Interviewer: The target is an MFS transporter from a Gammaproteobacteria bacterium.

Target sequence: MSIIVVVRKGGQAAIAADTLQSDDSLMLRAHHVRNHKKIMQLDENYLGLAGWAASQDIMESVIRNHKAQLDFSDRSTIFETMRRLHSIIKTDYHVDTNEEKDQPVESSQLSMLVANPQGIFEVDSYRTVSEYEKFWALGSGRNIALGAMHTLYDRLDSAAEIASGGVDAACEFDDGCALPANVFTISLK

Starting minibinder: SLEEELKAEIEEIIENSADLNEEEILAKIFAAFDDSGLPAEELAKFAAREMNSFMSRWEEVKAEHN

Designer: All structures and binding changes here are computed from predicted interfaces, not measured.

Interviewer: The first round makes E22A and F30Q in the binder. What happens?

Designer: The pair scores far below the starting design. In binder helix 2, E22 forms a salt bridge with target R142 and rests on W136, while F30 lies against target F135, L146, G147 and H150. The variant has no reliable pose. Losing either the charge pair or the aromatic ring could be responsible.

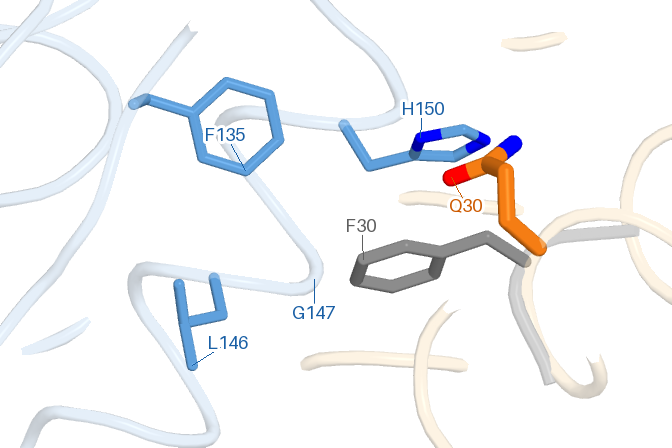
F30Q overlaid on the earlier pose near F135, L146, G147 and H150, with the old side chain gray, the new orange and target residues blue. In every panel, a dashed line is a polar contact in that particular model; the text follows the consensus of the predictions, so the two can differ.

Interviewer: What about A44T with A48W, in helix 3?

Designer: Predicted affinity increases, making this the current lead. A44 only grazes target T151, whereas threonine's hydroxyl hydrogen-bonds to T151 and R155. W48 keeps alanine's contact with target F173 and reaches A169, and binder M51 gains target G147. Either edit could account for the gain.

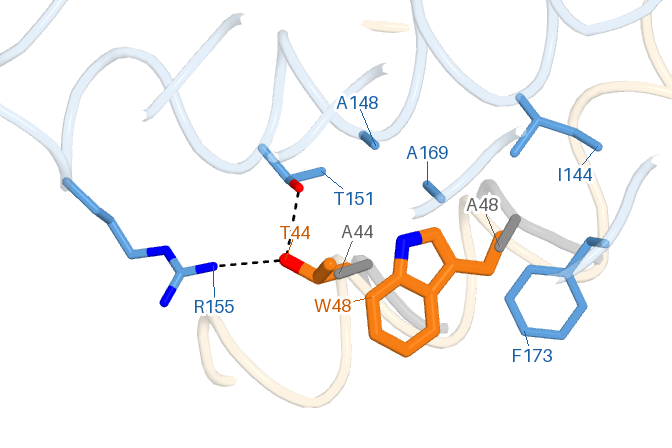
A44T and A48W with target I144, A148, T151, R155, A169 and F173.

Interviewer: Next come F30W and W48A.

Designer: These rank far worse than the current lead. The contacts of F30 with the target's L146 patch and W48 with A169 and F173 give way to an uncertain pose. Tryptophan may be too bulky at 30, though the edits aren't separated.

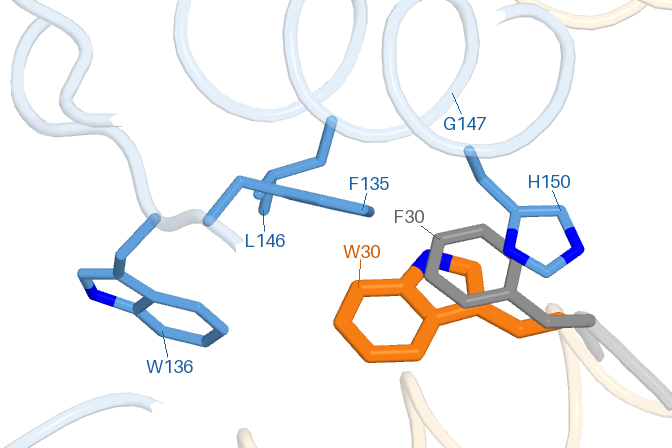
F30W with target F135, W136, L146, G147 and H150.

Interviewer: And W48A paired with R49K?

Designer: The predicted effect is positive, and both edits carry forward. A48 gives up target A169 but keeps F173, which K49 now also touches, plausibly through its hydrocarbon stem; R49 has no consistent contact. Binder T44 gains target A148 and L152, while binder E23 loses its hydrogen bond to Y132. Tryptophan appears dispensable at 48, casting suspicion on F30W in the previous round.

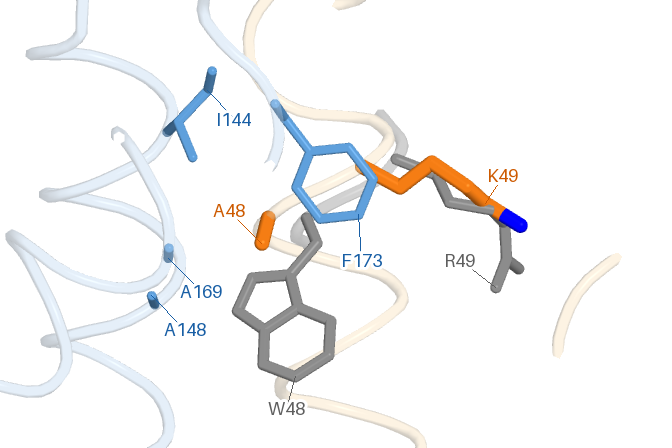
W48A and R49K with target I144, A148, A169 and F173.

Interviewer: How does E23M fare, in helix 2?

Designer: It scores above the current lead and replaces it. E23 by now only brushes target Y132 and W136, whereas methionine settles against W136. A flexible, nonpolar chain probably suits that ring better than an unpaired charge. Binder F33 loses its packing against target H150.

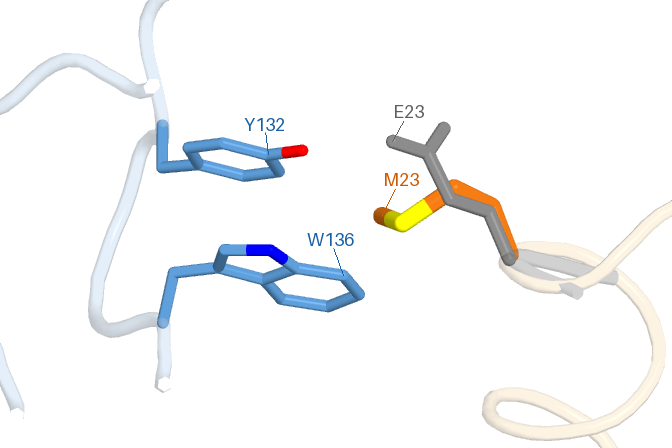
E23M with target Y132 and W136.

Interviewer: What does M51Q do?

Designer: Predicted affinity decreases sharply. M51, in helix 3, lies against target N143 and G147, and with glutamine the model cannot place the binder confidently. Glycine leaves a shallow hollow that methionine can cover, and burying a polar amide there is probably costly.

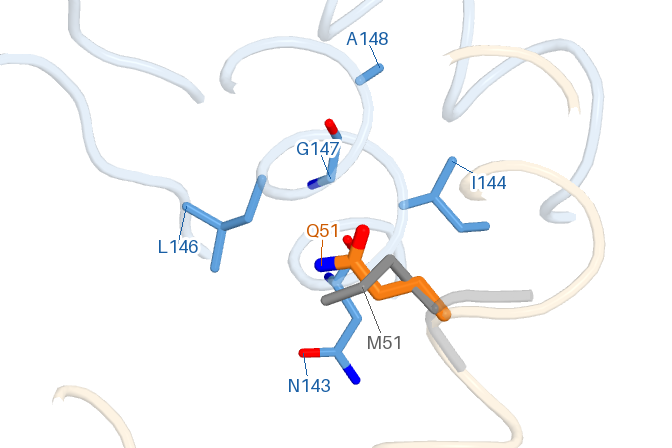
M51Q overlaid on the earlier pose near target N143, I144, L146, G147 and A148.

Interviewer: Suppose T44A and K49R restore those starting residues.

Designer: That is expected to be a much weaker binder than the current lead. Alanine hardly reaches target T151, giving up threonine's hydrogen bond there and its packing against A148 and L152. Arginine loses lysine's contact with F173. The pair seems to matter, but their shares are unresolved.

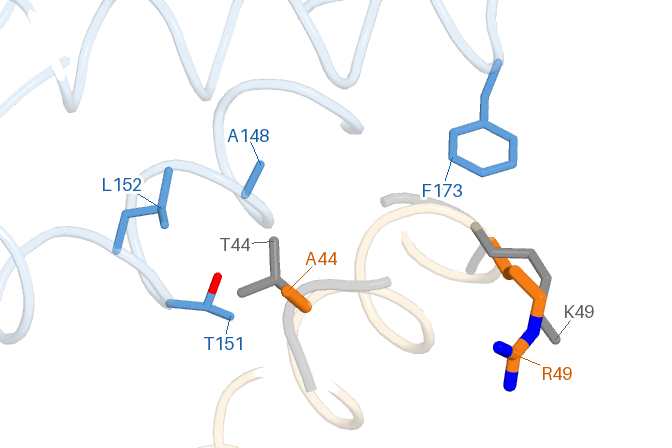
T44A and K49R with target A148, T151, L152 and F173.

Interviewer: What about T44S together with M51Q?

Designer: The variant ranks far worse, and its pose is unreliable. Serine keeps a hydroxyl that might reach target T151 but lacks threonine's methyl for packing near A148 and L152. Glutamine again replaces the methionine over N143 and G147. Since M51Q alone scores so poorly, this says little about serine.

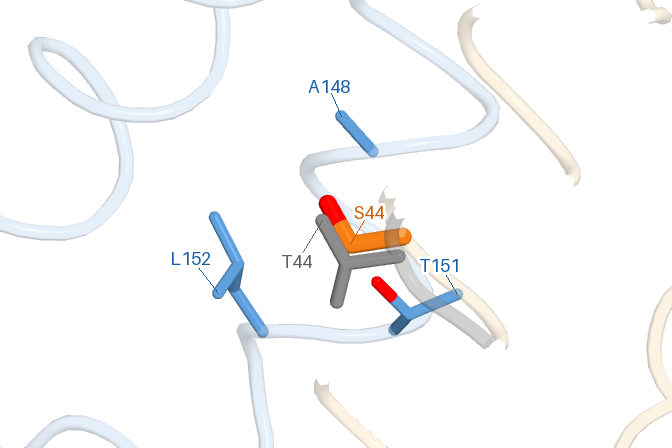
T44S overlaid on the earlier pose near target A148, T151 and L152.

Interviewer: And L43T, next door in helix 3?

Designer: The predicted effect is strongly negative. L43 leans on target T151, and the threonine variant has no dependable placement. A shorter, more polar side chain may cover that spot poorly, and its branching near the backbone is less favorable in a helix.

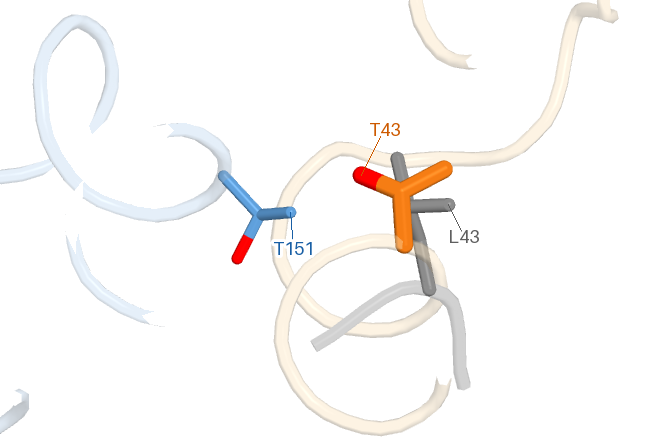
L43T overlaid on the earlier pose near target T151.

Interviewer: Back in helix 2, how does F33K compare?

Designer: It scores far below the current lead, without a trustworthy pose. F33 only skims target G147, H150 and T151, so those contacts don't explain the drop. The ring might support the binder's own core, or a charge might be unwelcome here.

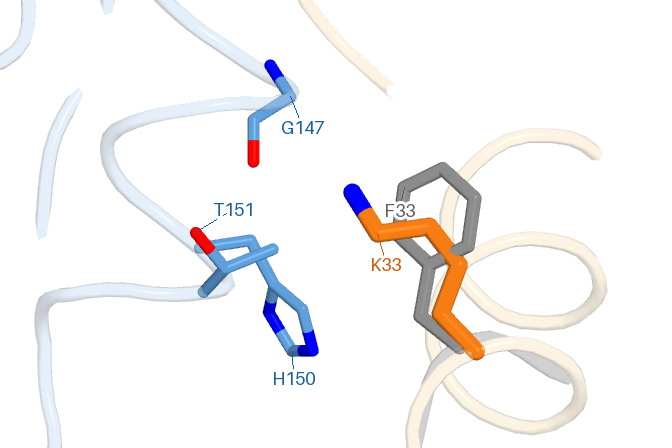
F33K overlaid on the earlier pose near target G147, H150 and T151.

Interviewer: What happens with E22I?

Designer: Predicted affinity decreases steeply, and the pose becomes uncertain. Isoleucine could in principle rest on target W136 as glutamate does, but it cannot form the salt bridge with R142. That suggests the charge matters, which also fits the earlier variant containing E22A.

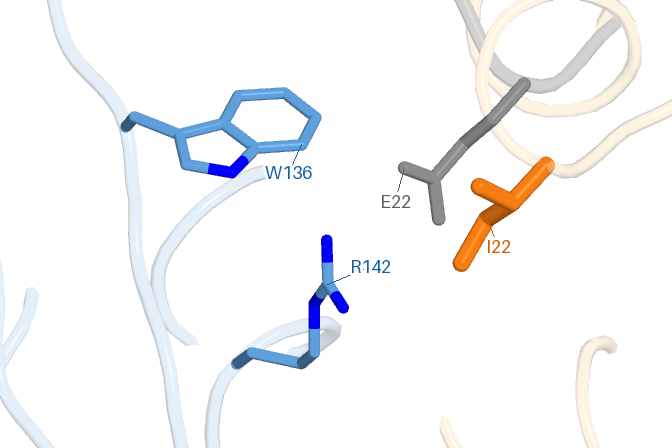
E22I with target W136 and R142.

Interviewer: And M23P?

Designer: Proline ranks far worse than methionine. It scarcely meets target W136, and binder T44, K49 and M51 lose their contacts with target L152, F173 and G147, respectively. Proline lacks a backbone amide hydrogen and may distort helix 2, shifting the wider interface.

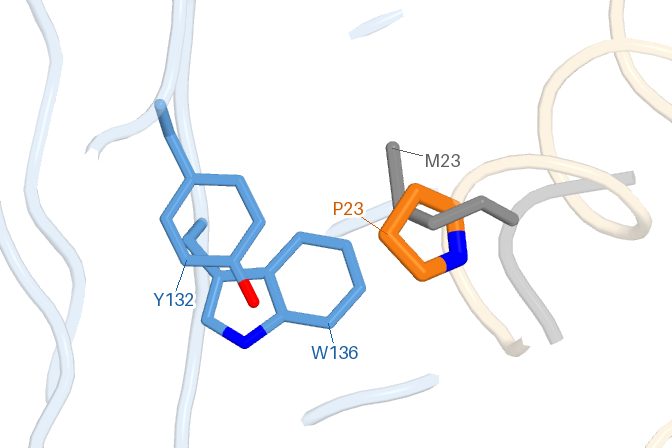
M23P with target Y132 and W136.

Interviewer: Now A47N with A48W.

Designer: We expect a much weaker binder. A47 sits against target G147 and A48 against F173, and the variant has no convincing pose. An earlier lead accommodates W48, so asparagine crowding the close approach to G147 is the likelier cause, though it isn't tested alone.

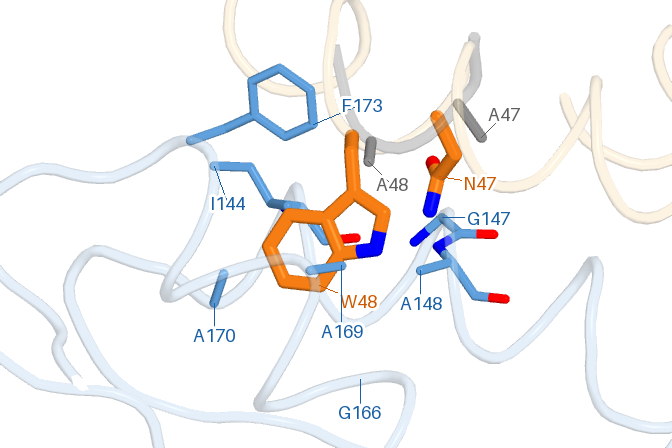
A47N and A48W overlaid on the earlier pose near target I144, G147, A148, G166, A169, A170 and F173.

Interviewer: What does F30L give?

Designer: A strongly negative predicted effect. F30 fits against target L146, G147 and H150, with a backbone hydrogen bond to H150. Leucine is also hydrophobic, yet its pose is unresolved. Alongside the variants containing glutamine and tryptophan, this suggests the site favors phenylalanine's size and flat shape.

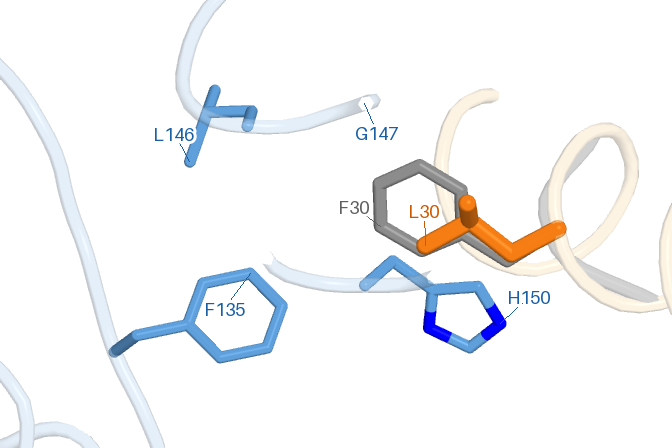
F30L overlaid on the earlier pose near target F135, L146, G147 and H150.

Interviewer: And D34S with T44I?

Designer: Together they score far below the current lead. Serine loses D34's hydrogen bond to target H150. Isoleucine packs against A148, T151 and L152 but has no hydroxyl to bond with T151. Binder A48 gains target I144, while K49, M51 and N52 lose F173, G147 and I144, respectively. Either lost hydrogen bond could contribute.

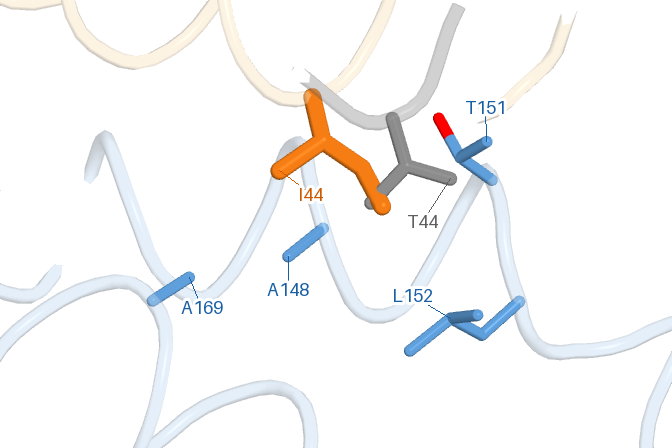
T44I with target A148, T151, L152 and A169.

Interviewer: Which design comes out best overall?

Designer: The one carrying E23M, A44T and R49K. It ranks far better than the start, with a confidently predicted interface.

Final sequence: SLEEELKAEIEEIIENSADLNEMEILAKIFAAFDDSGLPAEELTKFAAKEMNSFMSRWEEVKAEHN

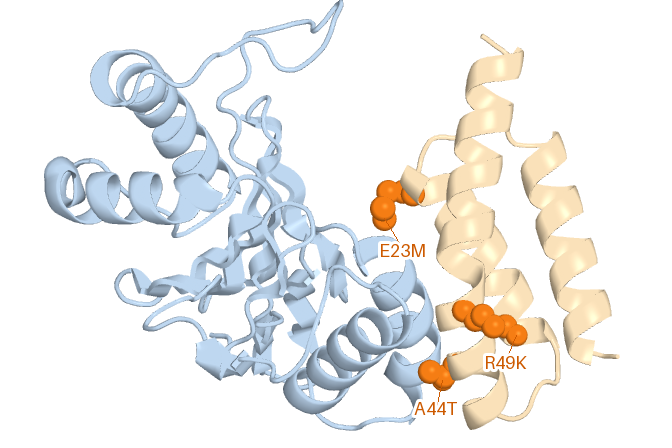
The final complex, with the target pale blue, the binder pale orange and side chains differing from the start as orange spheres.

Interviewer: What does this target want from a binder?

Designer: In helix 2, the predictions favor an acidic residue at 22 for target R142, nonpolar chains at 23 and 26 against W136, and phenylalanine at 30 over L146, G147 and H150. They also favor keeping F33 and, less certainly, D34 for its hydrogen bond to H150.

In helix 3, they favor leucine at 43 against target T151, a small residue at 47 facing G147, and methionine at 51 over N143 and G147. Threonine at 44 offers both packing and a hydrogen bond, while A48 and K49 meet F173, though these preferences rest on paired edits. Binder A40 against R155, and N52 and M55 against N143, complete the interface but are untested.

The predictions argue against polar replacements at 33, 43 and 51, proline at 23, removing the charge at 22, and changing the side chain's size at 30.